The target is phosphoenolpyruvate--glycerone phosphotransferase, or possibly one domain of it. Its site is a largely nonpolar helical surface bordered by glutamates and loops.

Target sequence: MDTGDSTVGIVLVSHSRKLAEGLRDLVAQLGSAGGRVFCAGGTDDDGIGTSYDRVSEAVAAADAGAGVVVLPDIGSAVLTARMVLEDLDRADALVVDAPFVEGAVAAAVTAATGGALSAVAEAAREARGQPKFPS

Starting minibinder, 69 residues: EDFLVRVYKNALRRAIRRDVKDEDDRDRLLRALENAKNLREVQIFKHKFIRYKPKEIKKLVKELEDIFN

Predicted structure:
């Protein structure tokens, strides 16, 4: 349908399927409707790890023509996401170095207000500067 | 909540600067946005802003100013 085809897609890559899905659900509640958030977590048998195929499929699903921002949680999720995007070799699919939770929220809210790929990526990166301890 | 308020305000500032061409309308919307104090208020601002029709921008500006004095 046409309503989401200009919105930047967001892919959450995690070692844990449950963690990625939980974050997607949190982002949906906090960022209100409109964000395109997709998950790639765990192995094919729900073990801990990261599946190249799941990440590749999530990136393809997230791509509505406005580009894709990929947010990995740690370690091999970062490496796997980078490999998938290197193989894809598209300028409009980016792995962003951002805090997993805070970056996902920032990316989703920015995408939901119509932000372009660069704005969504920058919003996610800016979450690194947000303190967890309120002053 | 302070994090979420900042995230919403940043996203909405970008959107206002991108979409609102008239300088006075843009400045008024930006000031109203800065007066939003909490998550509920920025979400109300977002809801009204993303749903407005461009030809009704003056009505939107007045409405948001009235809410966020």
């Amino acid at each position: 349908m046409d309503t989401g085809d200009s919105t930047v897609g967001i892919v959450l890559v995690s070692h844990s399927r449950k963690l990625a899905e939980g974050l997607r659900d949190l982002v949906a509640q906090l960022g209100s409707a409109g964000g395109r958030v997709f998950c790639a977590g765990g192995t094919d048998d729900d073990g801990i790890g990261t599946s190249y195929d799941r990440v590749s499929e999530a990136v393809a699903a997230a791509d509505a023509g406005a580009g894709v921002v990929v947010l990995p949680d740690i370690g091999s999720a970062v490496l796997t996401a980078r490999m998938v995007l290197e193989d894809l070799d598209r300028a409009d699919a980016l792995v962003v170095d951002a805090p997993f939770v805070e970056g996902a929220v920032a990316a989703a809210v920015t995408a939901a207000t119509g932000g372009a790929l660069s704005a969504v990526a920058e919003a996610a990166r800016e979450a690194r500067g947000q303190p967890k301890f309120p002053s | 909540e302070d994090f979420l308020v900042r995230v919403y305000k940043n996203a909405l500032r970008r959107a206002i600067r991108r979409d609102v061409k008239d300088e006075d309308d843009r400045d008024r919307l930006l000031r109203a946005l800065e007066n939003a104090k909490n998550l509920r208020e920025v979400q109300i601002f977002k809801h009204k802003f993303i749903r407005y029709k461009p030809k009704e921008i003056k009505k939107l500006v007045k409405e948001l100013e009235d809410i966020f004095n």

All structures and binding outcomes here are computed predictions, not measurements. Residues belong to the binder unless identified as the target's.

At the start, the binder's first helix supplies most contacts, laying Phe3, Leu4, Val7, Tyr8 and Ala11 across a surface that includes target Leu30, Val105 and Val109. Each variant is built from the running best, initially this design.

## Variant 1

Tyr52Ala, in a loop, and Ile57Val, in helix 4, replace residues without steady target contacts. Judged against the running best, the pair confers improved predicted binding and is carried forward. Ala52 forms a backbone hydrogen bond with target Asp2, while Val57 and Asp19 meet target Met1. The smaller side chains may make room for the target's N-terminus.

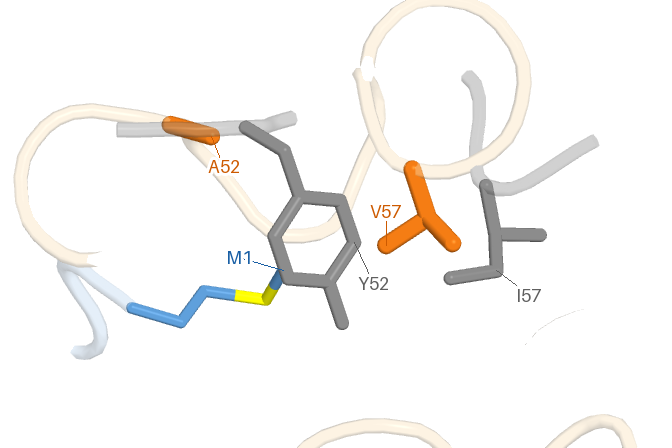
Tyr52Ala and Ile57Val beside target Met1, with old side chains gray, new ones orange and target residues blue. The close-ups each come from a single predicted structure, whose polar contacts are dashed; the text counts only contacts that most of the models share.

## Variant 2

Arg14Glu replaces helix 1's salt-bridge partner for target Glu126, and Ala52Met alters the residue bonded to target Asp2. This variant is modelled to bind more loosely and is dropped. Neither new residue holds a contact. Charge repulsion and a crowded loop could both contribute.

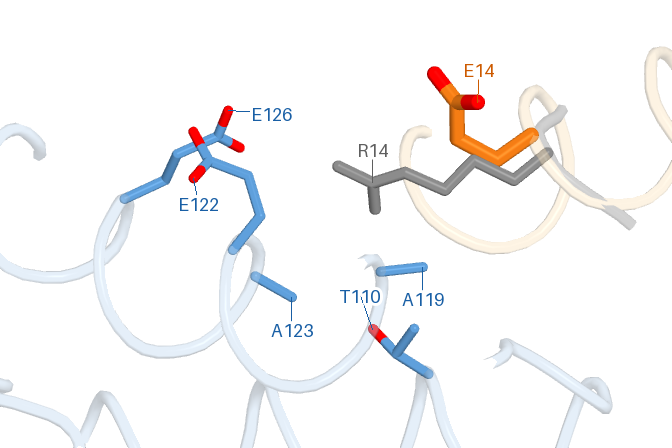
Arg14Glu near target Glu122 and Glu126.

## Variant 3

Leu4Val shortens a side chain resting on target Leu30, while Asp19His in helix 1 and Pro54Thr in the loop replace residues touching target Met1. Together they boost predicted binding, giving a new running best. Val4 and His19 retain their packing, Thr54 only grazes target Met1, and Phe49 and Ile50 gain backbone hydrogen bonds to that methionine. These bonds may outweigh the one Asp19 made to it.

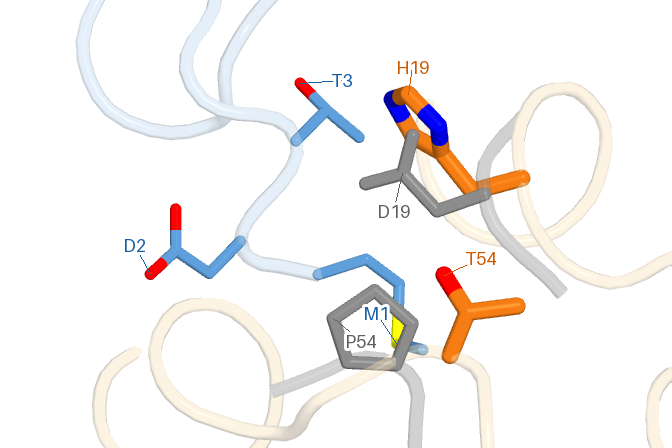
Asp19His and Pro54Thr beside target Met1, Asp2 and Thr3.

## Variant 4

Tyr8Ile and helix 3's Gln43His replace residues hydrogen-bonded to the target backbone at Leu30; Lys53Thr alters a loop residue grazing target Met1. The variant is expected to bind far less tightly than the running best. Ile8 still meets target Val109, but both positions lose their hydrogen bonds, probably loosening the hold on the target's Leu30 loop.

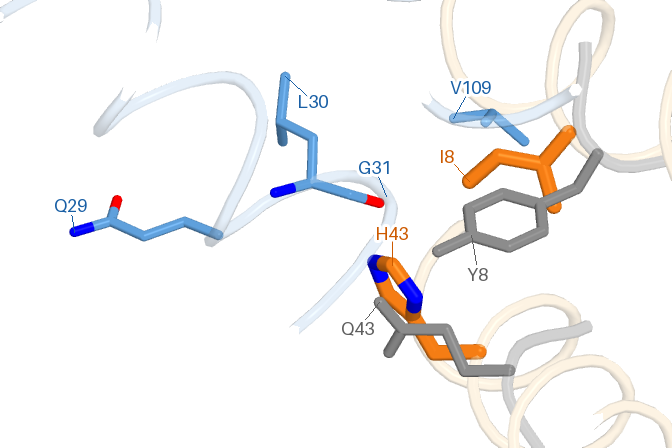
Tyr8Ile and Gln43His near target Leu30, Gly31 and Val109.

## Variant 5

Asn10Arg in helix 1 and His47Arg in helix 3 alter residues without stable contacts, and Thr54Pro replaces one brushing target Met1. Judged against the running best, they confer essentially no change in predicted binding and are not kept. Pro54 lies against target Met1. Arg10 pairs with target Glu126 as Arg14 lets go, apparently trading one salt bridge for another.

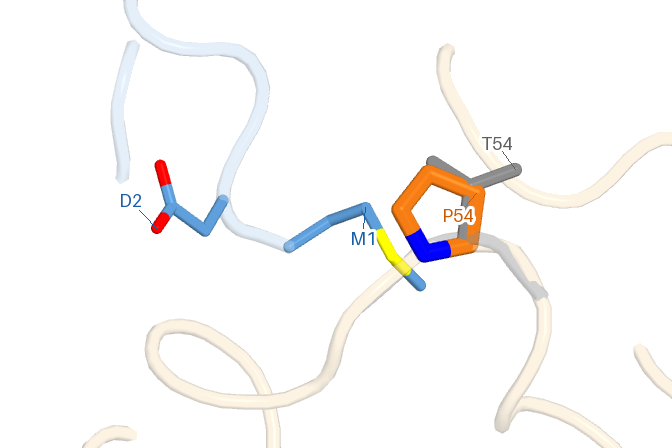
Thr54Pro beside target Met1 and Asp2.

## Variant 6

Asn10Arg and Thr54Pro recur with Tyr8Ile, at the tyrosine bonded to the backbone of target Leu30 and Gly31. This combination is modelled to bind more loosely. Arg10 again reaches target Glu126, but Ile8 cannot make the tyrosine's bonds, and Val7 and Ala11 lose some packing. Comparison with variant 5 implicates Tyr8Ile.

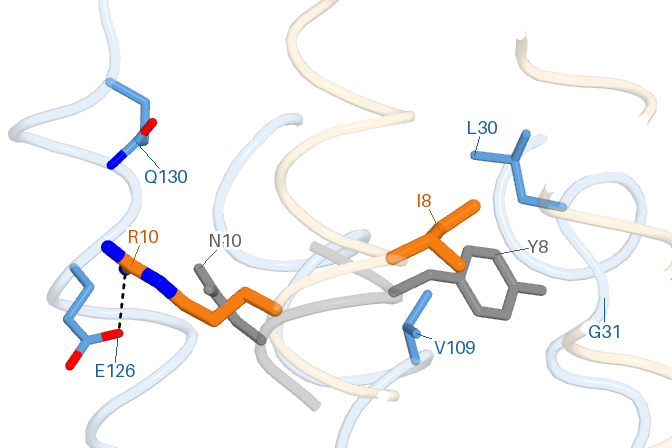
Tyr8Ile and Asn10Arg near target Leu30, Val109 and Glu126.

## Variant 7

Ala11Thr enlarges a residue seated against target Val109, Thr110 and Thr113. Gln43Val replaces a hydrogen-bond partner of target Leu30, and Leu60Met alters a helix 4 residue skimming target Met1. Their effect is to reduce predicted binding sharply. Met60 contacts that methionine, but Thr11 loses target Val109, Val43 lacks the hydrogen bond, and backbone bonds to target Asp2 disappear. Crowding at position 11 is one possible cause.

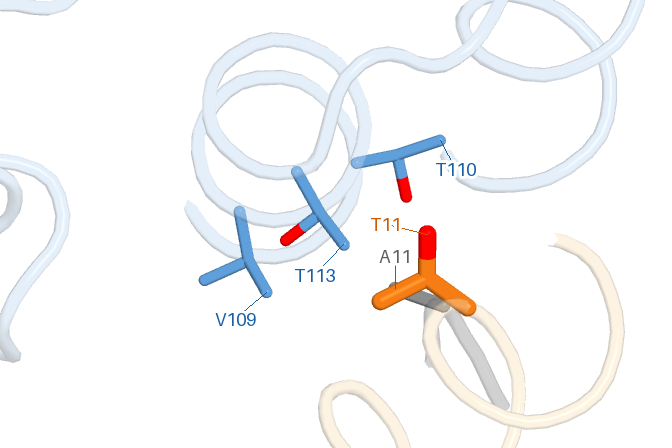
Ala11Thr beside target Val109, Thr110 and Thr113.

## Variant 8

Val4Leu restores leucine beside target Leu30, and His47Arg alters a noncontacting residue. Lys46Phe replaces a helix 3 lysine that touches target Thr113 and bonds to the backbone of target Gly31. The variant is expected to bind more tightly and becomes the running best. Phe46 spreads across target Val109, Ala112 and Thr113, whose methyl groups suit an aromatic ring. Leu4 keeps the same partner and Arg47 has none, so the ring is a plausible, though not isolated, cause.

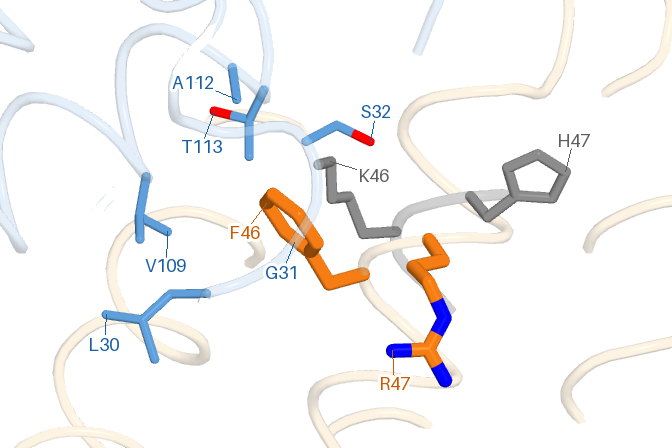
Lys46Phe and His47Arg near target Gly31, Val109, Ala112 and Thr113.

## Variant 9

Phe3Tyr alters a ring lying on target Glu102, Ala127 and Gln130, Tyr8Phe the residue bonded to target Leu30, and Leu12His one brushing target Thr113. Judged against the running best, they confer greatly diminished predicted binding. Tyr3 gains hydrogen bonds and His12 gains packing, but Phe8 loses its bond and moves toward target Val105, while Leu4 and Val7 switch partners. Helix 1 appears to sit less favorably.

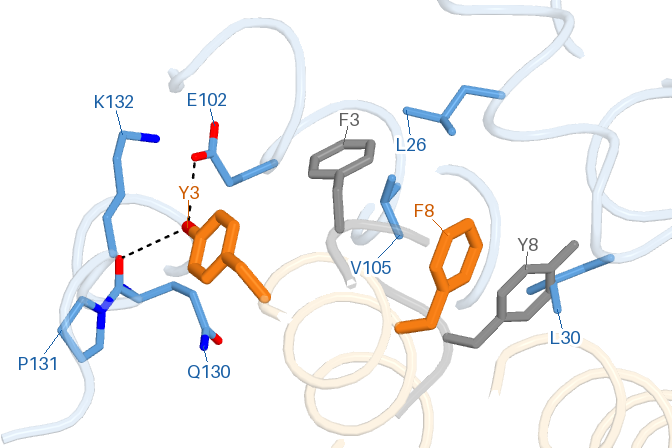
Phe3Tyr and Tyr8Phe near target Leu30, Glu102 and Val105, with the old binder overlaid on the new pose.

## Variant 10

Tyr8Ile, at the hydrogen bond to target Leu30, is paired with Thr54Pro, whose threonine now rests on target Met1 and Thr3. The pair is modelled to bind more loosely. Pro54 preserves those contacts, whereas Ile8 loses the bond, and Val7 and Ala11 again shed packing. Position 8 is the likelier cause.

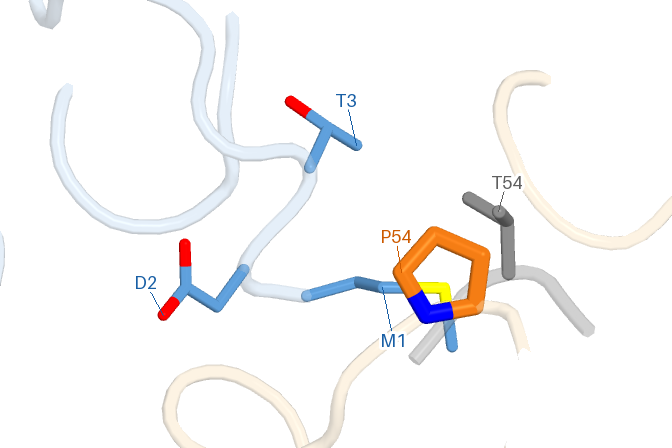
Thr54Pro beside target Met1, Asp2 and Thr3.

## Variant 11

Glu1Pro alters the binder's noncontacting first residue, alongside Thr54Pro at target Met1 and Thr3. They leave predicted binding about as it was and are not adopted. Contacts are unchanged, suggesting that Pro54 is tolerated and that Tyr8Ile explains variant 10.

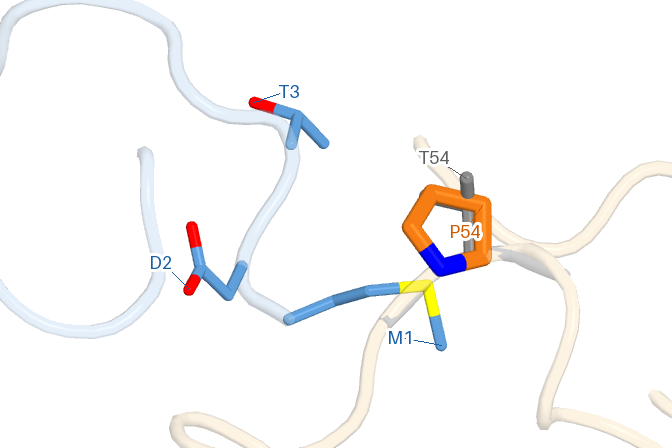
Thr54Pro with target Met1, Asp2 and Thr3.

## Variant 12

Tyr8Phe and Ala52Arg replace residues hydrogen-bonded to target Leu30 and Asp2, respectively. The variant is expected to bind far less tightly than the running best. Both bonds vanish and the pose shifts, with Phe8 against target Leu30 and Val105. A ring alone seems insufficient at position 8, and Arg52, like tyrosine and methionine there, may be too bulky.

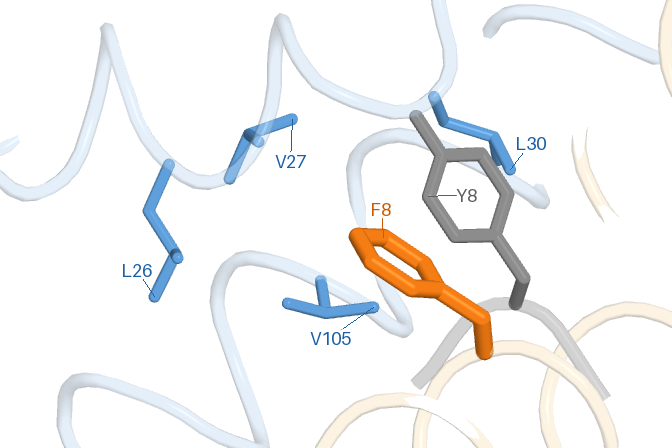
Tyr8Phe near target Leu26, Leu30 and Val105, with the old binder overlaid on the new pose.

## Variant 13

Glu65Asp, at a noncontacting position in helix 4, joins Tyr8Ile at target Leu30 and Thr54Pro at the target's N-terminus. Judged against the running best, the set confers diminished predicted binding. Gln43 gains a bond to the backbone of target Gln29, but the losses of variant 10 recur and apparently dominate.

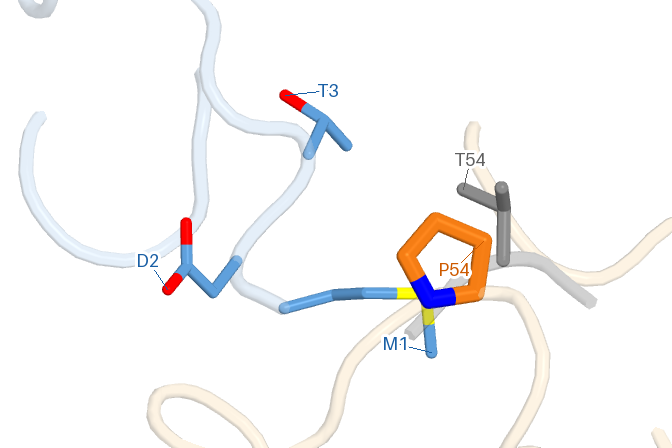
Thr54Pro near target Met1, Asp2 and Thr3.

## Variant 14

Arg26Gln alters a helix 2 residue without stable contacts, and Gln43Leu one that now only skims target Leu30. This variant is modelled to bind more loosely. The contacts stay the same and do not explain the result.

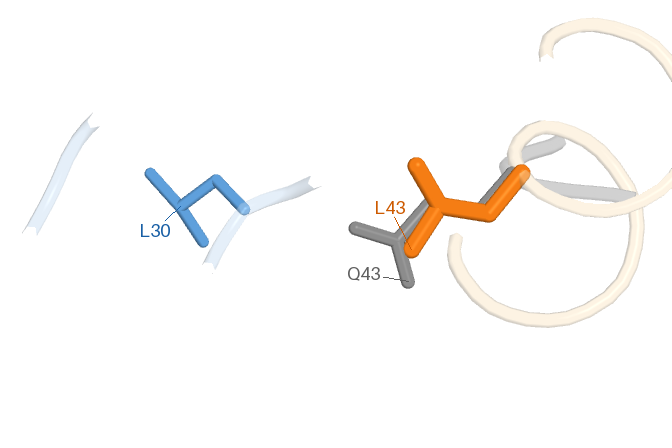
Gln43Leu beside target Leu30.

## Variant 15

Asn10Arg, at a noncontacting position, accompanies Thr54Pro at target Met1 and Thr3. They leave predicted binding essentially as it was and are not kept. Arg10 forms salt bridges with target Glu122 and Glu126, and Arg14 also reaches the former. Such pairs may add little because water competes for the charges.

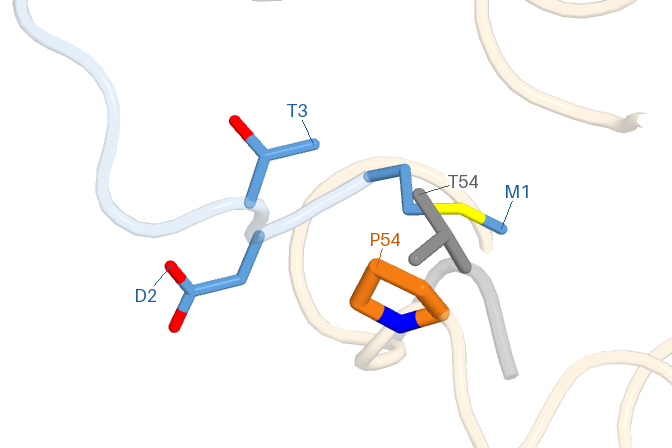
Thr54Pro alongside target Met1, Asp2 and Thr3.

## Variant 16

Lys53Tyr replaces a lysine now salt-bridged to target Asp2, Thr54Ser trims a residue on target Met1 and Thr3, and Leu60Trp enlarges one grazing that methionine. The variant is expected to bind far less tightly than the running best. None of the new residues holds a contact, and Phe49 releases target Met1, suggesting a weakened grip on the N-terminus.

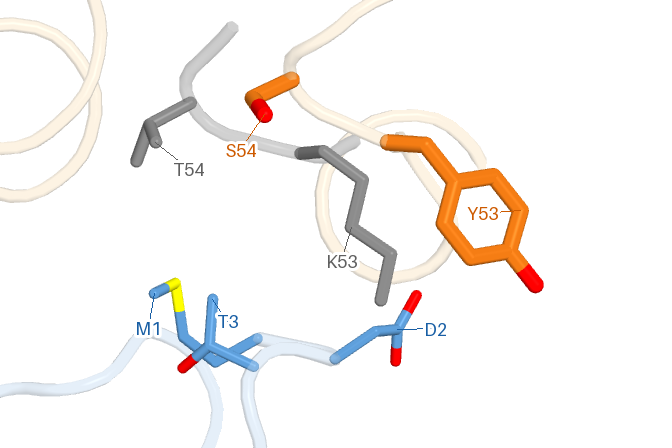
Lys53Tyr and Thr54Ser near target Met1, Asp2 and Thr3.

## Variant 17

His19Asp and Thr54Pro restore starting residues at positions touching target Thr3; His19 also bonds to the backbone of target Gly114. Judged against the running best, they confer no appreciable change in predicted binding and are set aside. Asp19 meets target Met1, Pro54 makes only glancing contacts, and Phe49 loses its backbone bond. New Arg18 bonds to the backbone of target Thr113 and Gly114 may compensate.

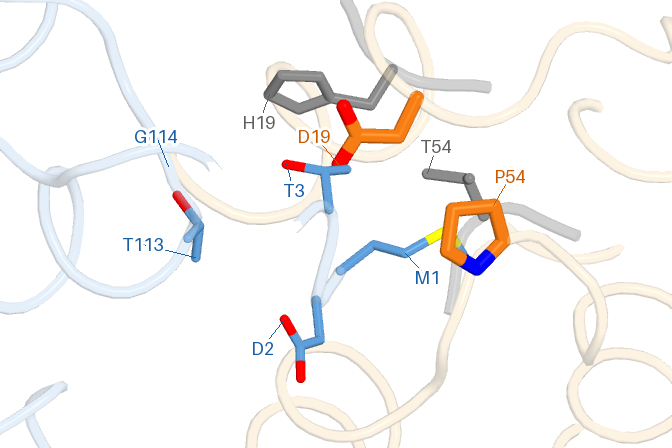
His19Asp and Thr54Pro near target Met1, Thr3 and Gly114.

## Variant 18

Phe3Lys replaces the ring on target Glu102, Ala127 and Gln130, Leu4Trp the leucine on target Leu30, and Lys53Arg the partner of target Asp2. Their effect is to reduce predicted binding greatly. Lys3 makes only marginal contacts, Trp4 turns to target Glu102 and Val105, and Arg53 forms no salt bridge. Lost packing and lost charge pairing may both matter.

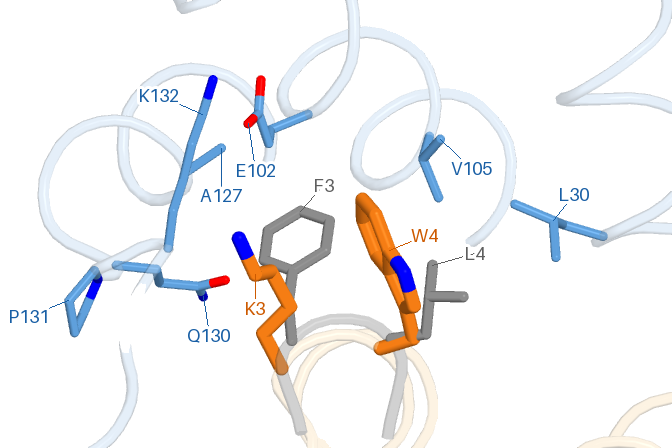
Phe3Lys and Leu4Trp near target Leu30, Glu102, Val105 and Gln130.

## The final design

Variant 8 is the overall best and is predicted to bind far better than the start. It carries Asp19His, Lys46Phe, His47Arg, Tyr52Ala, Pro54Thr and Ile57Val, with position 4 back to leucine.

Final sequence: EDFLVRVYKNALRRAIRRHVKDEDDRDRLLRALENAKNLREVQIFFRKFIRAKTKEVKKLVKELEDIFN

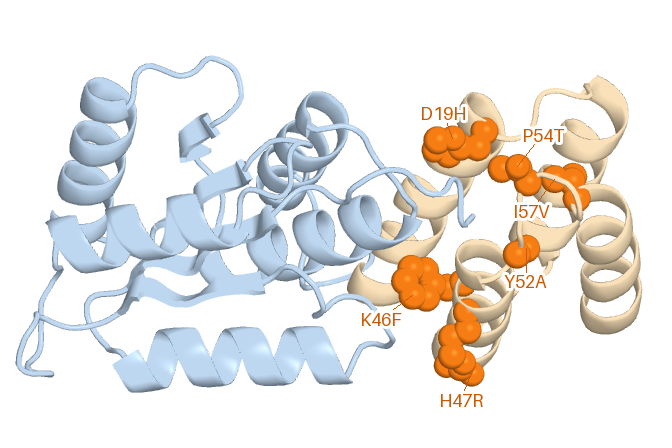
The final complex, with the target pale blue, the binder pale orange and side chains that differ from the start as orange spheres.

## What the predictions favor

Along helix 1, the predictions favor nonpolar residues that fit the target surface: Phe3, leucine or valine at position 4, Val7 and a small Ala11. Position 8 favors tyrosine, which both covers target Val109 and hydrogen-bonds to the backbone of target Leu30. From helix 3, an aromatic Phe46 extends the packing across target Ala112 and Thr113.

The target's N-terminus is held by backbone bonds from Phe49, Ile50 and Ala52, a salt bridge from Lys53, and packing from Val57 and either threonine or proline at position 54. Of the residues tried at position 52, only the small alanine makes its bond.

Extra salt bridges to target Glu122 and Glu126 bring no evident predicted gain. The predictions argue most consistently against replacing Tyr8. Less certainly, since the changes come in groups, they also disfavor bulk at position 52, an acid at position 14, and replacing Phe3, Ala11, Gln43 or Lys53.